Mutating a minibinder against a Sphingomonadales copper-binding protein

Target sequence, which may be one domain of the full protein: MRSLSLAVCGLLLAGPGFAQSPNWLNARTIEIDMKNFAFVPATITLQRGVPYRLRFVNTAGGGHNFVAKAFFQQASIAPASRSTINKGEVDLGGGESGDVRLVVNRIGTYDVHCSHFMHSIFGMKGKIVVR

Starting binder, 67 residues: MKRRKKTKREKLEAKAEMFGEMAKRMPEKFRRAVRSGNPTKMAVAITLFYLFFYQFLKRLLEILEER

Folding the sequences together gives this model.
Amino acid sequence: MRSLSLAVCGLLLAGPGFAQSPNWLNARTIEIDMKNFAFVPATITLQRGVPYRLRFVNTAGGGHNFVAKAFFQQASIAPASRSTINKGEVDLGGGESGDVRLVVNRIGTYDVHCSHFMHSIFGMKGKIVVR
Amino acid sequence: MKRRKKTKREKLEAKAEMFGEMAKRMPEKFRRAVRSGNPTKMAVAITLFYLFFYQFLKRLLEILEER
């Protein structure tokens, strides 16, 4: 008796359409330097719907943070990047770096600042412009 | 992977850097206060300059004591 194993179950593997994840591997890199007392660049321009890698680097000896609550709240954050953000902030000790991969879906201008004592008063502020 | 703990010397150097950078910005703030004609703003700028410079010097002296 010859076994004719027909793959009848193969027809049931035509799955429904799935939402595509952003292409995190090909994300555009923007480097953000955190200094005493500035973000460089102070204005970051992003295109809506484009995957980005925001690479934060604290080149100072003391701690800085990148407070951008409204911006991060409305962005699609890559799962691997979620631990780099805490309560809408990227907080880096001196000499540390961190990566956030995201897509921004809302056009607008978002304020950012460092919340360390007097840092924003001395100029540690910026903007993210999404077009 | 880099450890996050800093030595006492490293912490002092970071504080000295911060206060030194704040002090360096005060002459321009004083010049703006002079242009405004506001003697209170001028006095505040001078006071903050000496405060930040004192804090800077304090950390430098503590670093020297570590030797």

The site on the target is mostly loops. Phe37, Phe117, Met118, Ile121 and Phe122 offer hydrophobic surface, with Asn36 and His119 as polar neighbors. The rest consists of the loop residues Ala60, Gly61, Gly62, Gly93 and Gly94 and the strand residues Asp91, Leu92 and Glu96. Every structure here, and every gain, loss or tie in affinity, comes from computation rather than measurement. All mutations are in the binder, and each design is built on and compared with the best so far, called the working design. At first this is the starting binder, which the model cannot place reliably on the target.

Design 1 is E17Y+R25N, both in helix 1. Without a reliable pose, neither Glu17 nor Arg25 has a known partner. Predicted affinity decreases. The mutant cannot be placed either, so there are no contacts to explain the result, and both mutations are dropped.

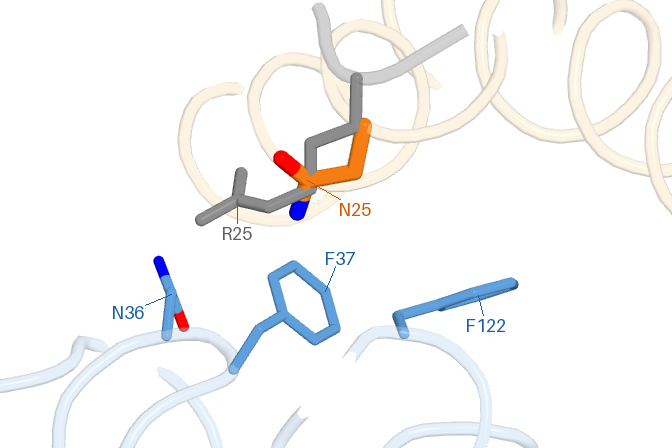
R25N near the target's Asn36, Phe37 and Phe122, with the old side chain in gray, the new one in orange and target residues in blue. These views use one predicted model apiece and draw its polar contacts as dashes; the text counts only contacts that most of the models share.

Design 2 is A16F+M18E+K29M, again at helix 1 positions with no assignable contacts. The set is predicted to strengthen binding and becomes the working design. A defined pose now appears. Glu18 lies against the target's Asn36 and Phe37 and hydrogen-bonds to its His119, Met29 rests on the target's Phe122, and Phe16 makes no lasting contact. A directional hydrogen bond and a hydrophobic contact further along the helix could together fix its position, though the three mutations cannot be credited separately.

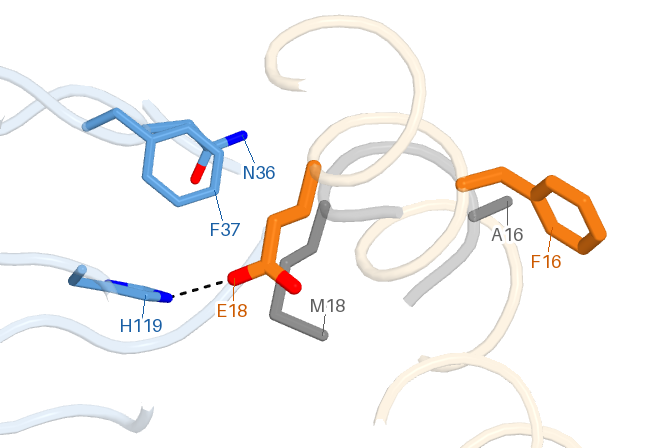
M18E and A16F, shown with the target's Asn36, Phe37 and His119.

Design 3 is M22F alone. Met22, in helix 1, sits against the target's Phe37 and Phe122. Predicted affinity increases sharply, and Phe22 is carried forward. Its partners are the same two rings, so the gain probably reflects a better fit. A flat, rigid phenyl group can make broad contact with aromatic neighbors and gives up less freedom on binding than a flexible methionine.

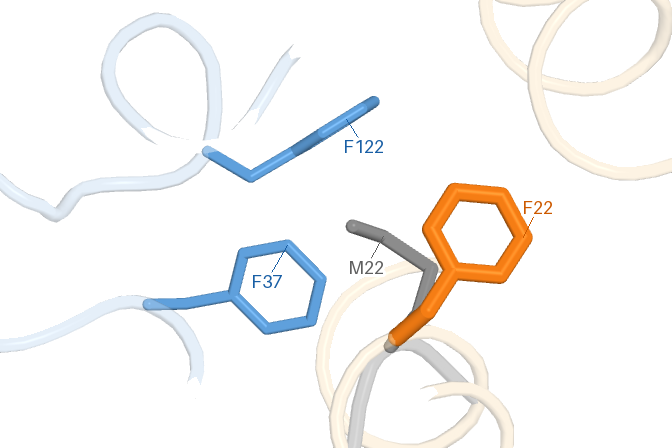
M22F with the target's Phe37 and Phe122.

Design 4 is R25I+Q55H. Arg25 in helix 1 touches the target's Phe37, and Gln55 in helix 2 touches its Phe117. The pair is predicted to strengthen binding, and both join the working design. Ile25 reaches the target's Phe122 as well as Phe37, while His55 stays on Phe117. Isoleucine plausibly covers this aromatic surface without bringing a charge to it, and histidine offers a ring to a ring, but this design does not separate their contributions.

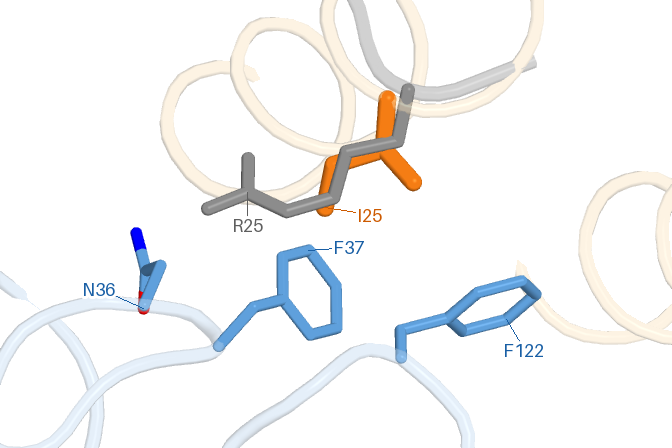
R25I beside the target's Asn36, Phe37 and Phe122.

Design 5 is M26F+M29R, replacing two helix 1 methionines that both lean on the target's Phe122. Predicted affinity increases, and this becomes the working design. Both new residues keep that contact, and Arg29 adds a hydrogen bond to the backbone of the target's Ile121. The binder's Ile25 and Phe52 no longer touch Phe122. The extra aromatic ring, the new hydrogen bond or both may outweigh those losses.

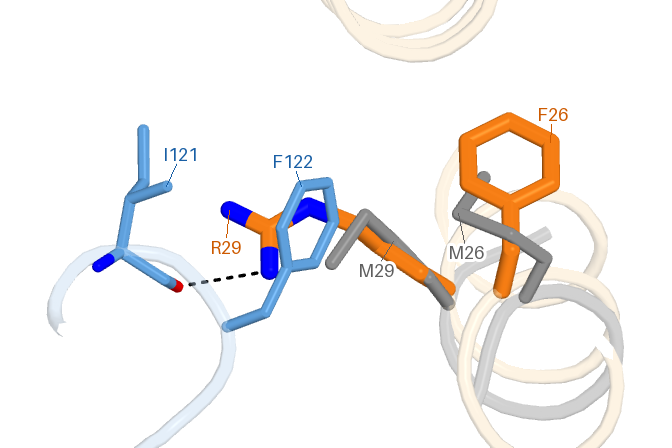
M29R and M26F with the target's Ile121 and Phe122.

Design 6 is A23L+I25R, in helix 1. Ala23 has no persistent partner, and Ile25 rests on the target's Phe37. These mutations are predicted to weaken binding and are not kept. Leu23 also makes no stable contact, while Arg25 stays on Phe37 and hydrogen-bonds to the backbone of the target's Phe122. The added bond may not repay the cost of holding a charged, flexible side chain against a hydrophobic patch.

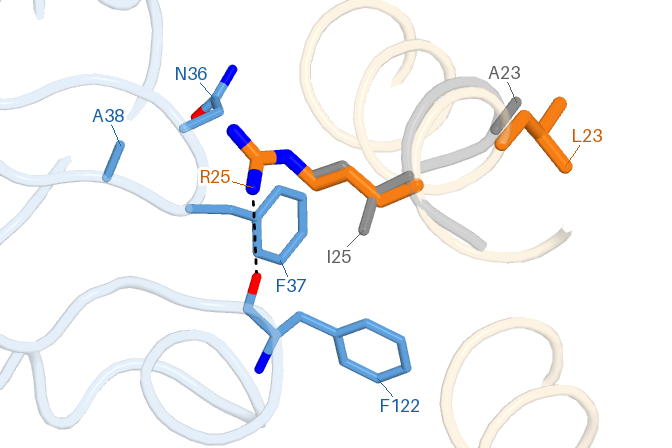
I25R and A23L, with the target's Asn36, Phe37, Ala38 and Phe122.

Design 7 is A14L+E17K+R29K, all in helix 1. Ala14 lies against the target's Gly61, Glu17 hydrogen-bonds to its Asn36 and the Gly61 backbone, and Arg29 engages its Phe122 and the Ile121 backbone. Predicted affinity decreases steeply, so the working design stands. Leu14 still touches Gly61, but Lys17 loses its hold on the target, and Lys29 keeps only the Phe122 contact. The binder's Lys6 also loses a hydrogen bond to the target's Gly94 backbone, and its Glu18 leaves Asn36. The missing hydrogen bonds are a likely cause. In particular, lysine cannot accept them as glutamate does.

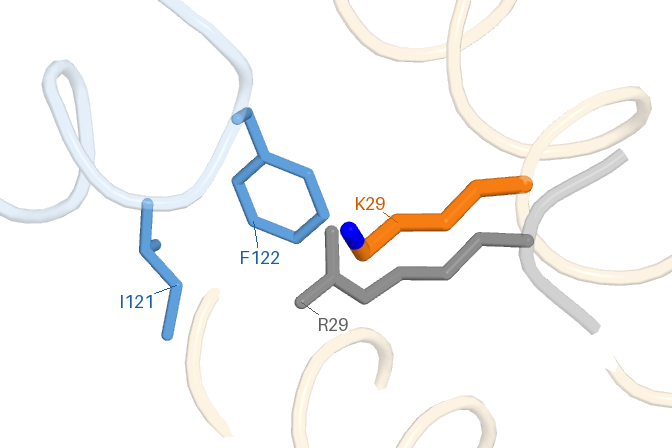
R29K next to the target's Ile121 and Phe122.

Design 8 is I25R alone, changing the residue that rests on the target's Phe37. The result is a large decrease in predicted affinity, and Ile25 stays. Arg25 still touches Phe37, this time without the backbone hydrogen bond. With the mutation isolated, the model clearly prefers isoleucine here, probably because a compact nonpolar group suits the ring's surroundings better than a charge that needs water. It also suggests that R25I contributes to the gain in design 4.

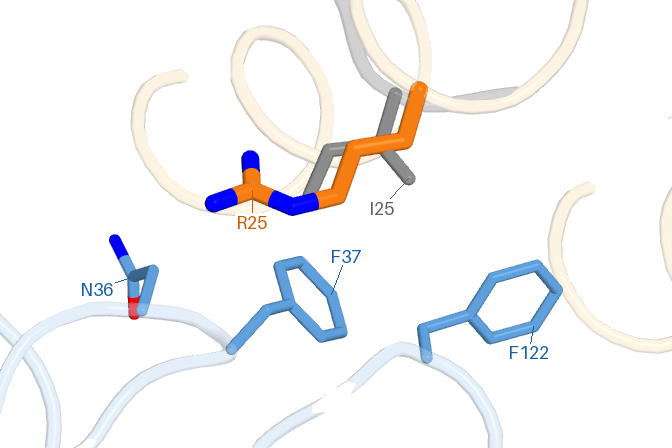
I25R with the target's Asn36, Phe37 and Phe122.

Design 9 is R3H, in the binder's N-terminal loop. Arg3 touches the target's Gly93 and Glu96 and forms a salt bridge with the latter. Predicted affinity is essentially unchanged, and the working design keeps Arg3. His3 lies against the target's Leu92 and Glu96 and hydrogen-bonds to Glu96. Either the hydrogen bond is an adequate substitute for the salt bridge, or this loop position contributes little.

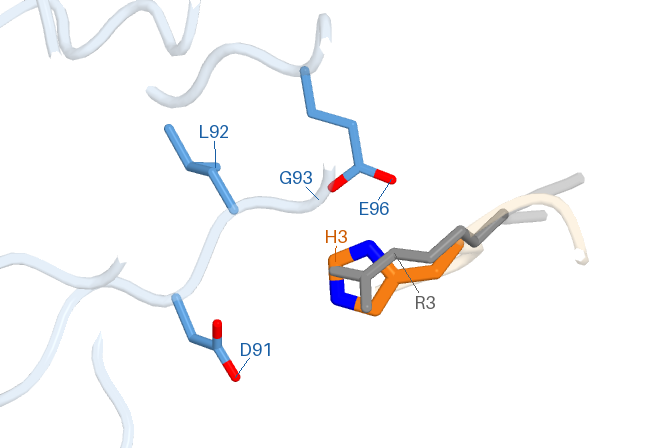
R3H among the target's Asp91, Leu92, Gly93 and Glu96.

Design 10 is I25R+T47L+L48F. Ile25 contacts the target's Phe37. In helix 2, Thr47 has no regular partner, while Leu48 nestles against the target's Met118, Ile121 and Phe122. The combination is predicted to weaken binding greatly and is discarded. Arg25 and Phe48 keep the old partners, and Leu47 gains none. Elsewhere, the binder's Phe26 comes off the target's Phe122, and its Leu51 comes off Met118. The larger Phe48 may displace its neighbors, but I25R alone causes a large predicted loss, so the helix 2 mutations cannot be judged.

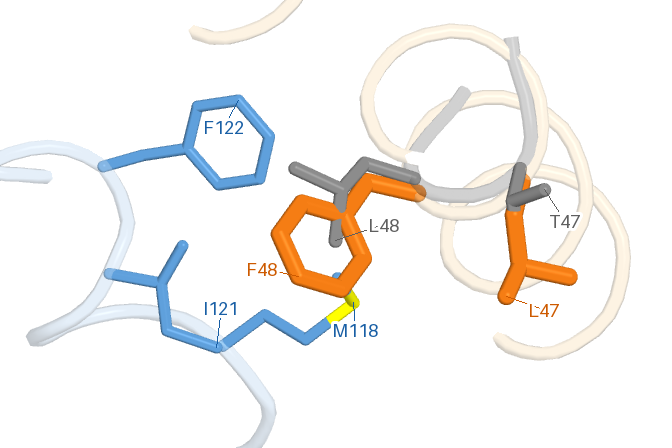
L48F and T47L, with the target's Met118, Ile121 and Phe122.

Design 11 is R3H+K6Q+I25R. Arg3 pairs with the target's Glu96 and touches its Gly93, Lys6 in the same binder loop hydrogen-bonds to the target's Gly94 backbone, and Ile25 meets its Phe37. Predicted affinity decreases, and none of these is retained. His3 contacts the target's Asp91, Leu92 and Glu96, hydrogen-bonding to the Asp91 backbone and to Glu96. Gln6 bonds to the target's Gly61 backbone instead of Gly94. Arg25 remains on Phe37, and the binder's Leu48 loses the target's Met118. The loop seems able to find other partners, leaving Arg25 as the likeliest cause.

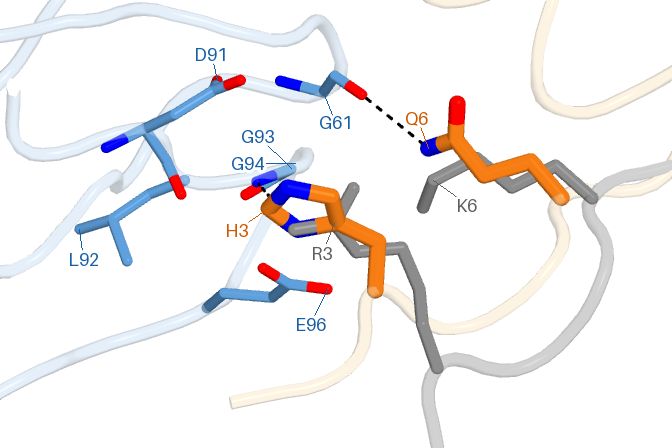
R3H and K6Q, with the target's Gly61, Asp91, Leu92, Gly93, Gly94 and Glu96.

Design 12 is K6Q+I25R+L48F. On the target, Lys6 binds the Gly94 backbone, Ile25 touches Phe37, and Leu48 touches Met118, Ile121 and Phe122. A large decrease in affinity is predicted, and the working design is unchanged. Gln6 again switches to the Gly61 backbone, Arg25 and Phe48 keep the old partners, and the binder's Arg29 gains packing against the target's Ile121. These contacts do not account for the loss, although its size resembles that of I25R alone.

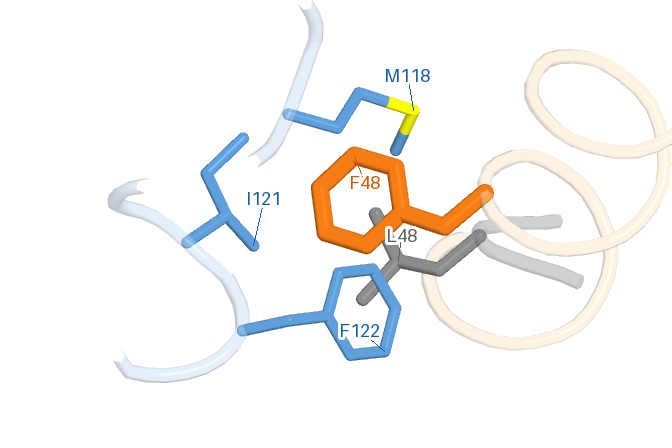
L48F against the target's Met118, Ile121 and Phe122.

Design 13 is F22H+L51M+F52L. Phe22 contacts the target's Phe37 and Phe122. In helix 2, Leu51 touches the target's Met118, and Phe52 touches its Phe37 and Met118. Predicted affinity decreases markedly, and the mutations are dropped. The binder no longer has a reliable pose, so new contacts cannot be read. Exchanging two phenyl rings for a polar histidine and a smaller leucine may undo the hydrophobic center of the interface.

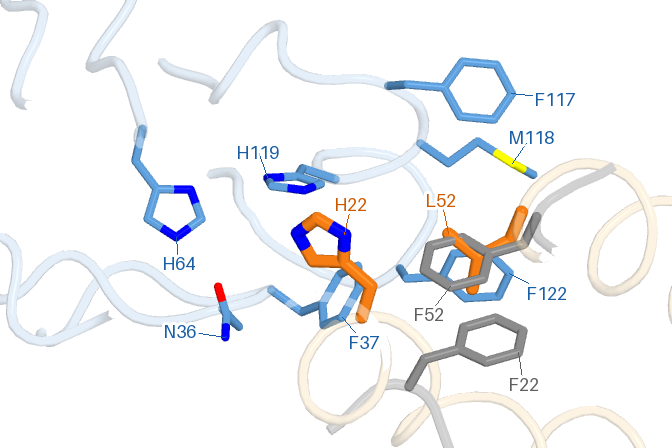
F22H and F52L overlaid on the working design's pose, with the target's Asn36, Phe37, His64, Phe117, Met118, His119 and Phe122.

Design 14 is A14I+L51W. Ala14 sits against the target's Gly61 and Leu51 against its Met118. This pair is predicted to weaken binding substantially and is rejected. Both new residues keep those partners, but the binder's Lys6, Glu18 and Phe26 lose the target's Gly94, Asn36 and Phe122, respectively. Such scattered losses suggest that added bulk shifts the binder. The first two also occur in design 7, which likewise enlarges residue 14, although tryptophan at 51 could share the blame.

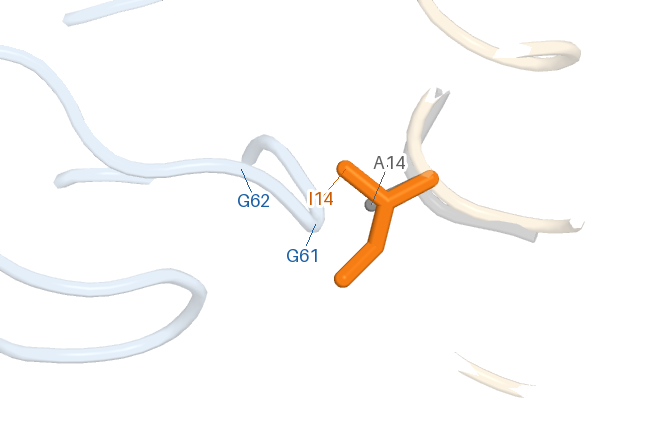
A14I beside the target's Gly61 and Gly62.

Design 15 is A14Q+F22Y. Ala14 touches the target's Gly61, and Phe22 its Phe37 and Phe122. There is a large decrease in predicted affinity, and neither mutation is kept. The model can no longer settle on a pose. Glutamine may crowd the glycine loop, or tyrosine may push a hydroxyl into nonpolar surroundings, and this design cannot distinguish the two.

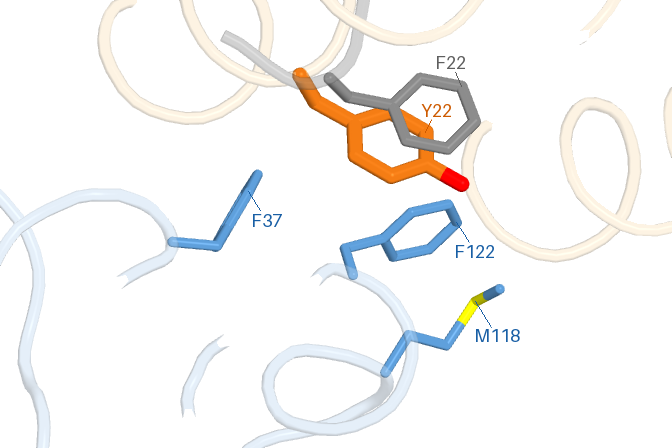
F22Y with the target's Phe37, Met118 and Phe122.

Design 16 is E17R+E18K+L51Q. Glu17 hydrogen-bonds to the target's Asn36 and Gly61 backbone, Glu18 bonds to its His119 while touching Asn36 and Phe37, and Leu51 contacts its Met118. The three together are predicted to weaken binding severely and are set aside. Again no dependable pose remains. Turning both glutamates into positively charged hydrogen-bond donors probably breaks the polar anchoring, and glutamine is likely a poorer partner than leucine for Met118.

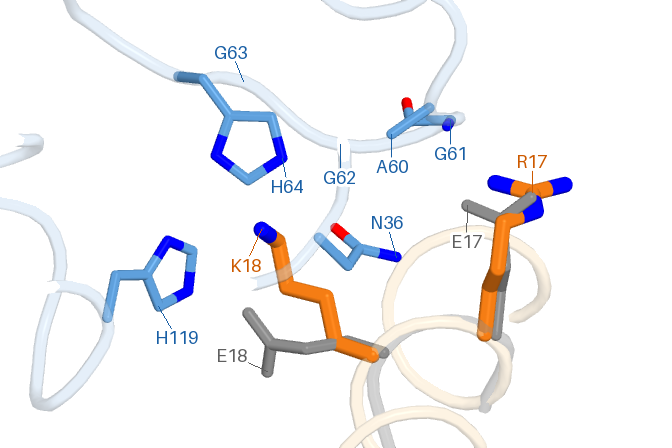
E17R and E18K overlaid on the working design's pose, with the target's Asn36, Ala60, Gly61, Gly62, Gly63, His64 and His119.

The best design overall is design 5, which differs from the start by A16F+M18E+M22F+R25I+M26F+K29R+Q55H. Its predicted affinity is far higher than the starting binder's, and its interface is modelled with confidence.

Final binder: MKRRKKTKREKLEAKFEEFGEFAKIFPERFRRAVRSGNPTKMAVAITLFYLFFYHFLKRLLEILEER

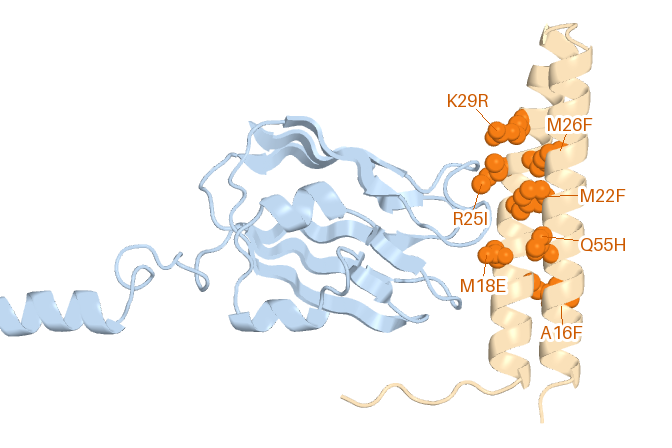
The whole final complex, with the target in pale blue, the binder in pale orange and side chains that differ from the start as orange spheres.

The predictions favor a binder that covers the target's Phe37 and Phe122 with nonpolar side chains. The clearest evidence, from single mutations, is for phenylalanine over methionine at binder position 22 and isoleucine over arginine at 25. The binder's Phe26 and Glu21 extend the contact, the former on Phe122 and the latter on Asn36 and Phe37. From helix 2, the mainly hydrophobic set of Leu48, Leu51, Phe52 and His55 covers the target's Met118, Ile121 and Phe117, though none of these is tested alone.

Around that center, the predictions favor glutamates at binder positions 17 and 18 to hydrogen-bond with the target's Asn36, Gly61 backbone and His119, and arginine at 29 to reach its Ile121 backbone. A small alanine appears to suit position 14, against the target's Gly61. The N-terminal loop seems more forgiving, with arginine or histidine at 3 serving about equally beside the target's Glu96. The main thing to avoid is arginine at 25. On the weaker evidence of combined mutations, the predictions also disfavor polar rings at 22, positive charges at 17 and 18, larger residues at 14, and replacing leucine at 51.